# Nanobody variants against a bacterial cold shock-like protein

The surface that this nanobody covers on its target, a bacterial cold shock-like protein, combines aromatic side chains on β-strands with lysine-rich loops and short helical segments.

Target sequence: MLDVLTKQTKSNHMMTGTIKTLTDKGYGFIAREGEAKDLFFHSKELVDVTFEELKIGDVVSFELVQSEKGPAATQVSRA

Starting nanobody sequence: DVQLVESGGGSVQAGGSLRLSCAASGKGFYADIMGWFRQAPGKEREGVAAGVFSRGRTYYADSVKGRFTVSLDNAENTVYLQMNSLKPEDTALYYCAAKVILVYDGEVTSEEWYWGQGTQVTVSS

In silico complex, binder last:
């Protein structure tokens, strides 16, 4: 219950970007306006879209997280 | 470092079942392809079953189709092998393997296969 409420509150920090790179190893990178470095995402973070459905140039919505792995996108879906 | 640890091996009579599990642990990694290989004495190591979870695909050796099922728990970084209708020819050392990417500072720094030490499965008549 608390985890559901916490997730709903945090979902208001969605950002957008464009799929720049898709590898055949289940991960890719998102280009963001004003950022020189593309943002890593793994297919396990996709919501309501499969990795096979994504195409370079797709606009996506996501949350930016900072972890010990560095910056990455989570909650990645088509915008 | 990433480590793969197998469990669930043992001895069973022909016709029996066993369930193997393999958990991947470590920091800064993702695994998308995970699977099982086996090696019997005097034989070459062979692929048994594998999953590519980003694509929703599973693969099986012809000798185990219909008897074995591979599955993944993404939250636990764990792959399972349910082995039913076991035969003496299934006797082997079973290895877990995973294609692992390491991520540091938002960058992929390596892409390598990791292997477990193996768990023994023995099927008696």
């Amino acid at each position: 219950m608390l985890d559901v409420l916490t997730k709903q509150t945090k979902s208001n920090h969605m950002m957008t970007g464009t799929i720049k790179t898709l590898t055949d190893k289940g991960y890719g990178f998102i280009a963001r306006e004003g950022e020189a470095k593309d943002l890593f995402f793994h297919s396990k973070e996709l919501v309501d879209v499969t990795f096979e459905e994504l195409k370079i140039g797709d606009v996506v919505s996501f949350e930016l997280v900072q972890s010990e792995k560095g910056p990455a996108a989570t909650q990645v879906s088509r915008a | 470092d990433v480590q793969l640890v197998e469990s669930g091996g043992g001895s069973v009579q022909a016709g029996g079942s066993l369930r193997l599990s393999c958990a991947a642990s470590g920091k800064g990694f993702y695994a998308d392809i995970m699977g099982w290989f086996r090696q019997a004495p005097g034989k070459e190591r062979e692929g048994v079953a594998a999953g590519v979870f980003s694509r929703g695909r599973t693969y099986y050796a012809d000798s185990v189709k219909g008897r074995f099922t591979v599955s993944l728990d993404n939250a636990e970084n764990t792959v399972y092998l349910q082995m039913n209708s076991l035969k003496p020819e299934d006797t082997a050392l079973y290895y877990c393997a995973a294609k692992v990417i390491l991520v540091y500072d938002g960058e992929v720094t390596s892409e390598e296969w990791y292997w477990g030490q193996g768990t023994q499965v023995t099927v008696s008549s």

All structures and effects on binding are computed, not measured. Numbering is sequential along each chain and follows no antibody scheme. Every change is made in the binder, starting from the best design so far.

## p.Ser54Arg + p.Arg55His + p.Val108Ile

This variant alters Ser54 and Arg55 in CDR2 and Val108 in CDR3. Their contacts are unknown because the starting design cannot be placed reliably on the target. In the computational screen, the combination is predicted to weaken binding. Placement stays uncertain, and no single change can be blamed.

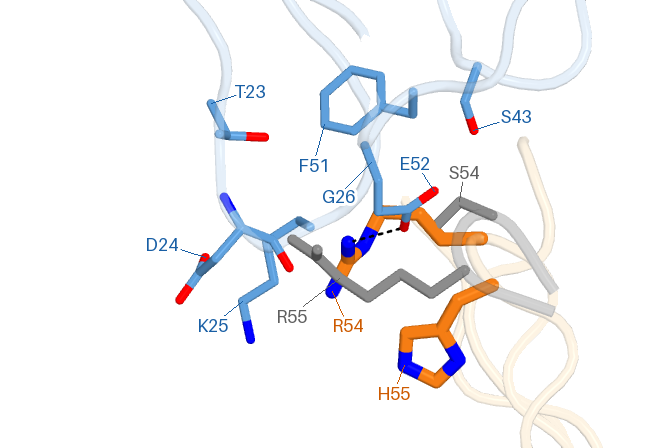
p.Ser54Arg + p.Arg55His (old side chains gray, new orange) near target Asp24, Phe51 and Glu52 (blue). Throughout, dashed lines are the polar contacts of just the one model drawn; a bond that most other predictions lack is treated as absent in the text.

## p.Tyr30Phe

This change removes the hydroxyl from Tyr30 in CDR1, whose partners are likewise unknown. For predicted binding, it is detrimental. No dependable pose emerges, but because the ring is retained, the hydroxyl probably matters.

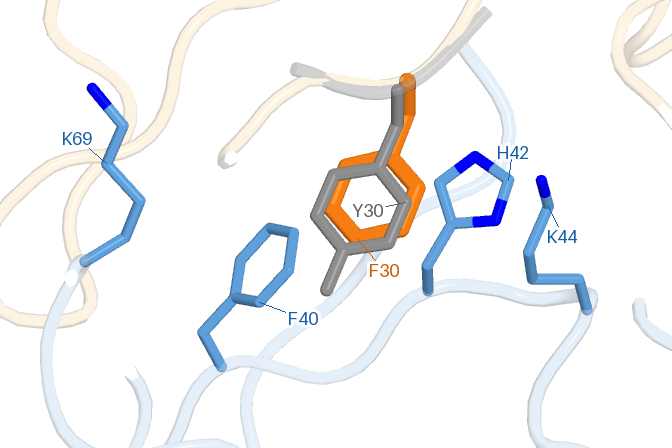
p.Tyr30Phe with target Phe40, His42 and Lys44.

## p.Val103Ile

Val103 in CDR3, with no assignable contacts, gains one carbon. Following this change, the binder is expected to bind less tightly. The extra bulk may fit poorly, though the pose is too uncertain to tell.

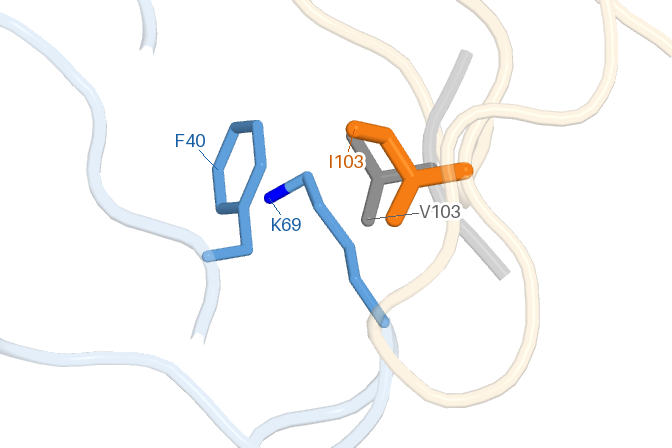
p.Val103Ile with target Phe40 and Lys69.

## p.Asp105Glu

Asp105 in CDR3, also without known partners, becomes a longer acid. Against the target, this form is predicted to perform about on a par with the starting design. Glu105 hydrogen-bonds to target Lys37 and Lys69 through backbone interactions, which may be indifferent to side-chain length. The change is not kept.

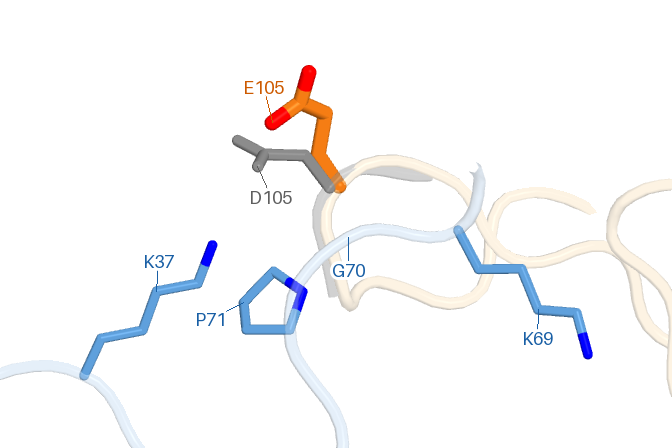
p.Asp105Glu with target Lys37 and Lys69.

## p.Ile101Tyr

An aromatic ring replaces the branched side chain of Ile101 in CDR3, whose contacts are undefined. The model marks this variant as probably a worse binder. It yields no trustworthy contacts to explain why.

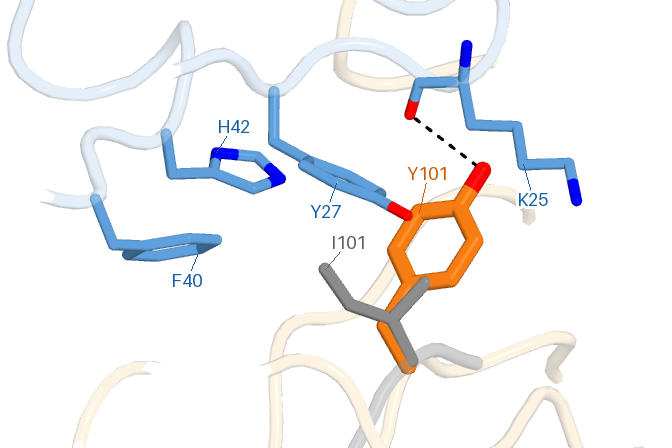
p.Ile101Tyr with target Tyr27, Phe40 and His42.

## p.Arg55Lys

Arg55 in CDR2, with no established partner, trades its guanidinium for an amine. Predicted binding is probably looser than that of the starting design. The pose remains unresolved, but positive charge alone appears not to substitute for arginine.

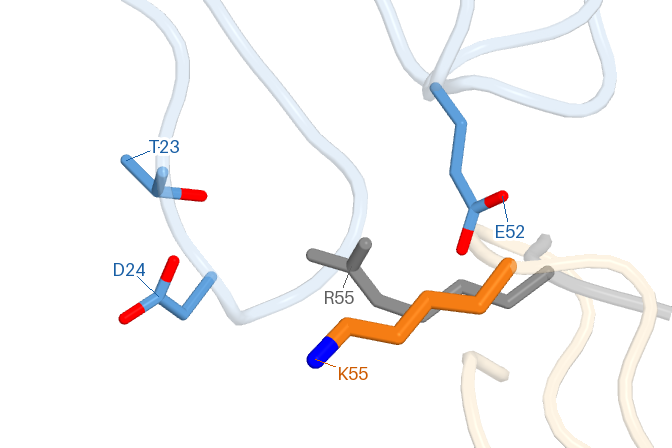
p.Arg55Lys with target Asp24 and Glu52.

## p.Asp32Glu

Asp32 in CDR1, whose contacts are unknown, is lengthened by one methylene. The screen predicts that this strengthens binding. The binder now adopts a credible pose, with Glu32 against target Lys25, suggesting that the longer acid reaches this lysine more easily. This variant becomes the best design so far.

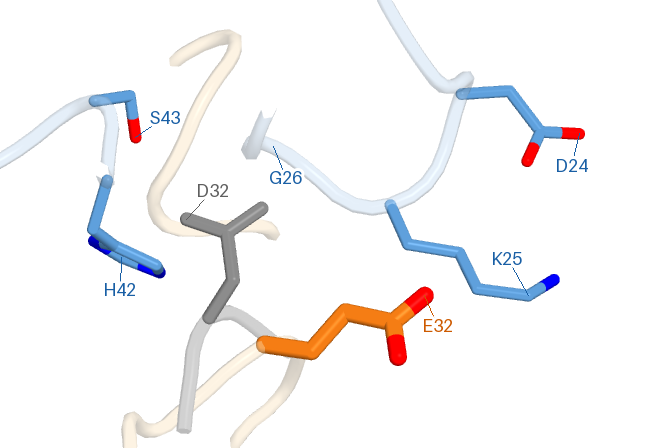
p.Asp32Glu with target Asp24, Lys25 and His42.

## p.Glu32Asp + p.Ile101Tyr + p.Tyr104Leu

Before these changes, binder Glu32 meets target Lys25, while in CDR3 Ile101 rests against target Tyr27 and Tyr104 grazes target Lys69. For modelled binding, the combination is strongly detrimental. The defined pose disappears. Earlier single changes cast suspicion on both Asp32 and Tyr101, while the effect of Leu104 cannot be separated.

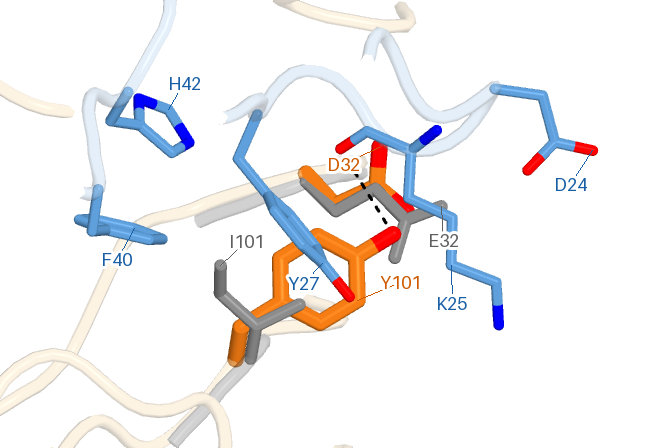
p.Glu32Asp + p.Ile101Tyr with target Lys25 and Tyr27.

## p.Ile101Gln

A polar amide replaces Ile101, which lies against target Tyr27. With this change, the binder is expected to bind far less tightly. It can no longer be placed reliably, plausibly because the target ring favors an aliphatic neighbor.

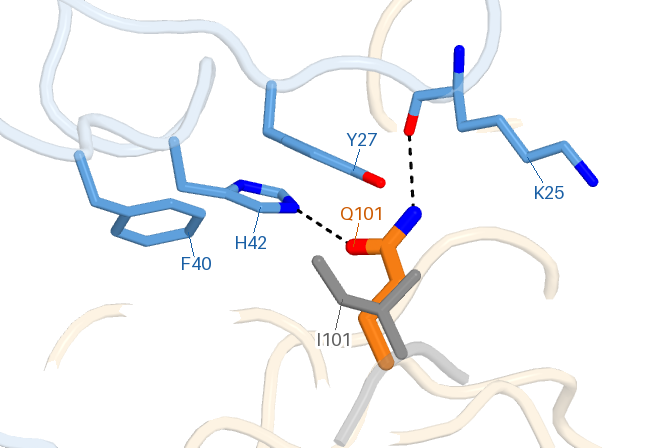
p.Ile101Gln with target Tyr27, Phe40 and His42.

## p.Gly28His + p.Phe29Ile + p.Glu107Asp

In CDR1, Gly28 makes a backbone hydrogen bond to target Glu68, and Phe29 brushes target Lys69. In CDR3, Glu107 forms a salt bridge with target Lys37. The triple variant is predicted to outperform the best design so far, and all three changes are carried forward.

His28 now lies against target Ser67 and Lys69, Ile29 makes a backbone hydrogen bond to target Lys44, and Asp107 preserves the salt bridge. Elsewhere in the binder, Ala31 gains a backbone hydrogen bond to target His42, Ser54 meets target Phe51, and Tyr30 leaves target Lys69. A reseating of CDR1 may explain the gain, but no change can be credited alone.

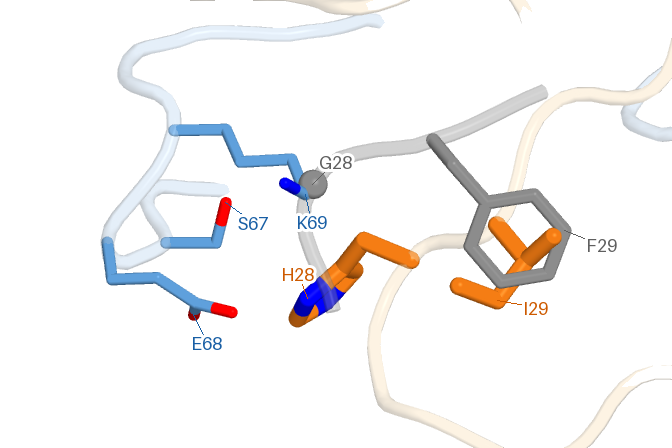
p.Gly28His + p.Phe29Ile with target Ser67, Glu68 and Lys69, the old binder overlaid on the new pose.

## p.Ser54Phe

Ser54 in CDR2, next to target Phe51, becomes a bulky aromatic residue. The model rates this as probably a much worse binder. Phe54 keeps that contact and adds target Asp24, Lys25 and Gly26. However, binder Ala31 loses its bond to target His42, and binder Val103 leaves target Lys69. The ring seems to gain its contacts at the expense of others.

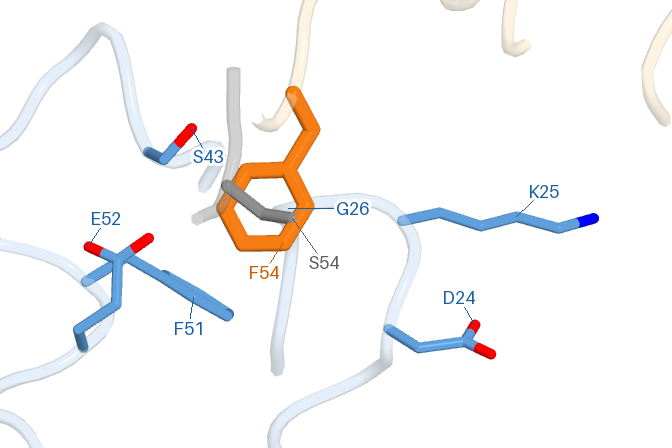
p.Ser54Phe with target Asp24, Lys25, Gly26 and Phe51.

## p.Ile101Gln

Glutamine again replaces Ile101, which still adjoins target Tyr27 in the updated design. Computed binding is probably far looser than that of the best design so far. Gln101 retains this contact and hydrogen-bonds to target His42 and the backbone of target Lys25, but CDR1 rearranges and its Ile29 loses the bond to target Lys44. The new bonds apparently fail to offset that disturbance and the cost of desolvating an amide.

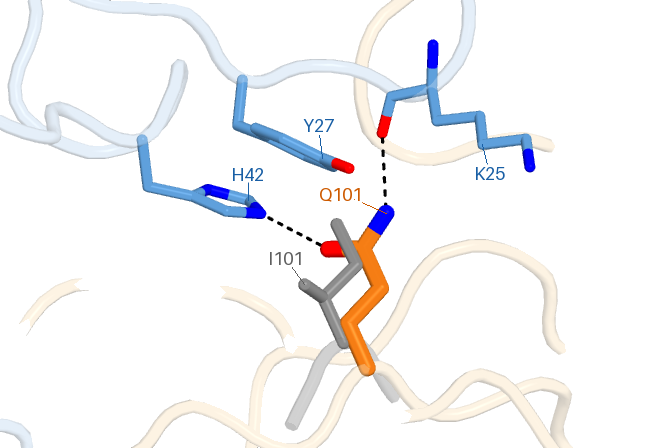
p.Ile101Gln with target Lys25, Tyr27 and His42.

## p.Glu32Asp

This reversion shortens Glu32, which lies alongside target Lys25. In the screen, it is predicted to weaken binding. Asp32 only just reaches the lysine, binder His28 leaves target Ser67 and Lys69, and binder Ile29 loses its bond to target Lys44. Since charge is unchanged, reach is the likely difference.

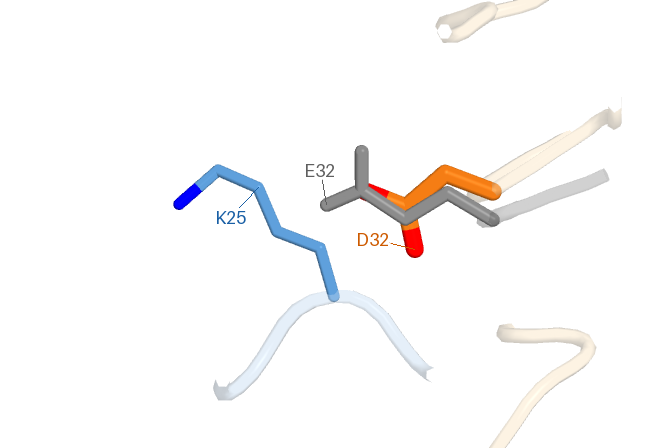
p.Glu32Asp with target Lys25.

## p.Tyr30Leu + p.Phe53Tyr + p.Tyr104Leu

Binder Tyr30 nestles against target Phe40, His42 and Lys44. Phe53 in CDR2 and Tyr104 in CDR3 only skim target Ser43 and Lys69, respectively. As far as predicted binding goes, replacing all three is strongly detrimental. No reliable pose remains. Loss of the well-engaged Tyr30 is a plausible cause, though this variant does not isolate it.

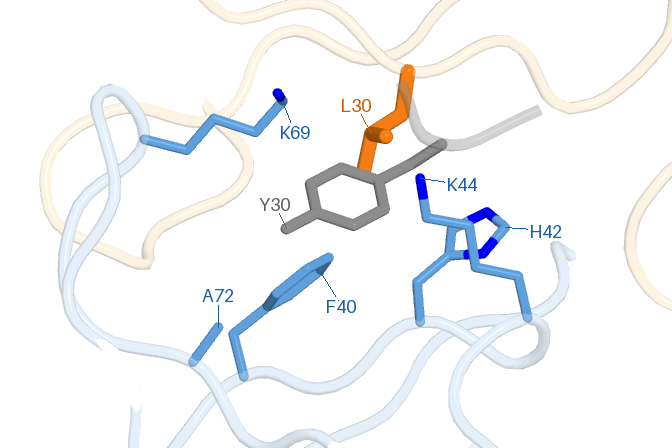
p.Tyr30Leu with target Phe40, His42 and Lys44.

## p.Ser54Pro

Proline replaces Ser54 beside target Phe51. Following this change, the binder is expected to hold the target much less tightly. Its placement becomes uncertain. Proline restricts the backbone and removes an amide hydrogen, so it may distort CDR2.

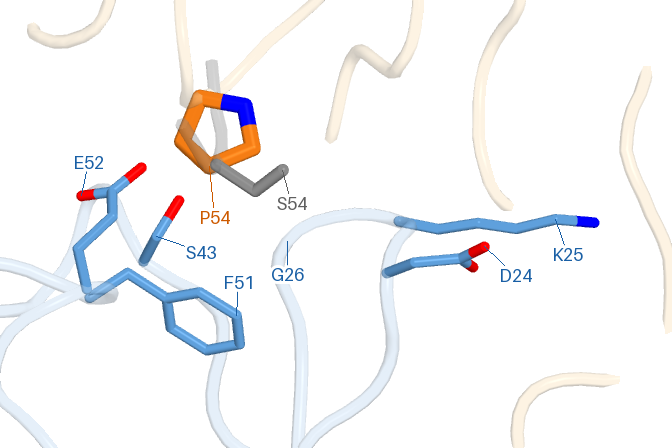
p.Ser54Pro with target Gly26, Phe51 and Glu52.

## p.Tyr30Phe

Tyr30, now seated against target Phe40, His42 and Lys44, again loses only its hydroxyl. This form is predicted to perform far worse than the best design so far. The model no longer settles on a pose. The hydroxyl again appears important, although the contacts show no hydrogen bond that explains why.

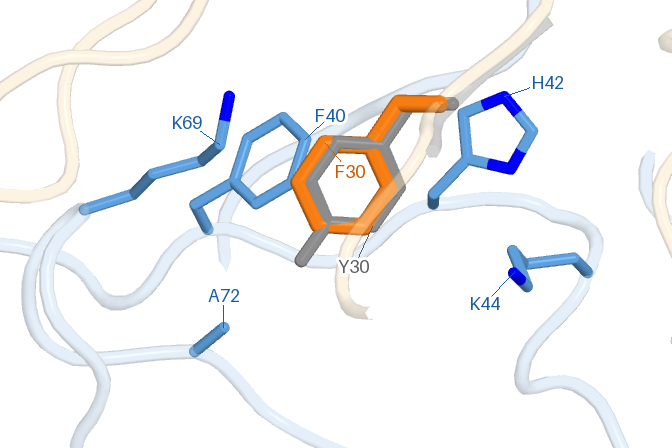
p.Tyr30Phe with target Phe40, His42, Lys44 and Ala72.

## p.Val108Tyr

Val108 in CDR3, which touches target Tyr27 and Phe40, becomes a larger aromatic residue. The prediction marks this as probably a worse binder. Tyr108 finds no lasting contact, the pose shifts, and CDR1 loses its backbone bonds to target His42 and Lys44. Tyrosine is probably too large for the space that valine fills.

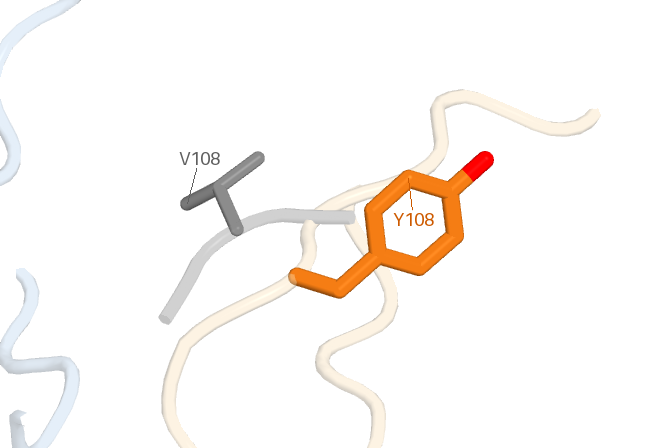
p.Val108Tyr, the old binder overlaid on the new pose, with no target residue close enough to draw.

## p.Ala31Leu

Ala31 in CDR1, which makes a backbone hydrogen bond to target His42, gains a larger hydrophobic side chain. Predicted binding is probably far tighter than that of the best design so far, and the change is kept. Leu31 makes the same bond with no new partner, so its contacts do not explain the gain. It may help to stabilize the loop.

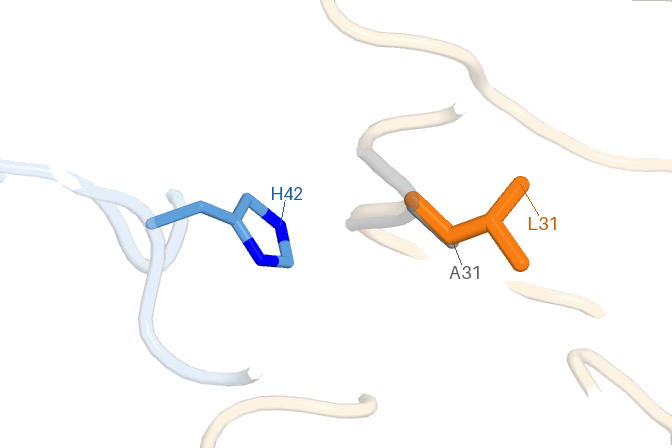
p.Ala31Leu with target His42.

## What the predictions favor at this surface

The best design overall carries p.Gly28His + p.Phe29Ile + p.Ala31Leu + p.Asp32Glu + p.Glu107Asp. It has a confidently modelled interface and is predicted to bind far better than the starting design.

Final sequence: DVQLVESGGGSVQAGGSLRLSCAASGKHIYLEIMGWFRQAPGKEREGVAAGVFSRGRTYYADSVKGRFTVSLDNAENTVYLQMNSLKPEDTALYYCAAKVILVYDGDVTSEEWYWGQGTQVTVSS

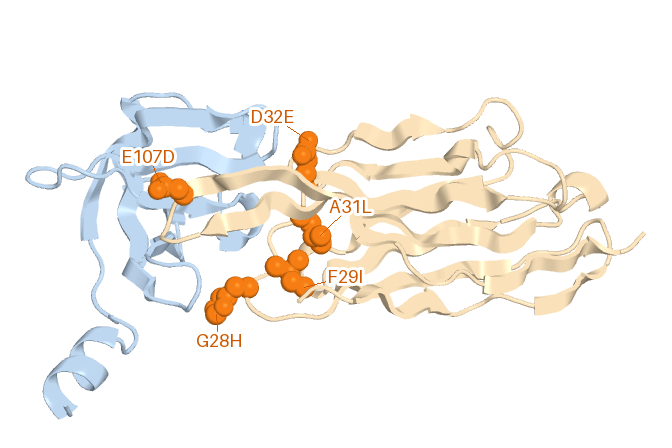
The final complex, with the target pale blue, the binder pale orange and side chains that differ from the start as orange spheres.

CDR1 and CDR3 carry most of the interface. In CDR1, the predictions favor tyrosine at position 30 against target Phe40, His42 and Lys44, leucine at 31, and glutamate at 32 to reach target Lys25. Binder His28, Ile29 and Asp107 are supported only as a group.

In CDR3, they favor compact, branched hydrophobic residues: Ile101, Val103 and Val108 together cover target Tyr27 and Phe40. Around them, binder Asp107 and Glu111 form salt bridges with target Lys37 and Lys25, respectively, and the backbone at binder positions 105 and 106 pairs with that of target Lys69. In CDR2, they favor a small serine at 54 beside target Phe51 and arginine at 55 beside target Glu52.

The predictions disfavor removing the hydroxyl at binder position 30, shortening the acid at 32, proline at 54, lysine at 55, glutamine at 101, isoleucine at 103, and aromatic bulk at 54, 101 or 108. They also argue against adding local contacts at the cost of the CDR1 backbone bonds to target His42 and Lys44.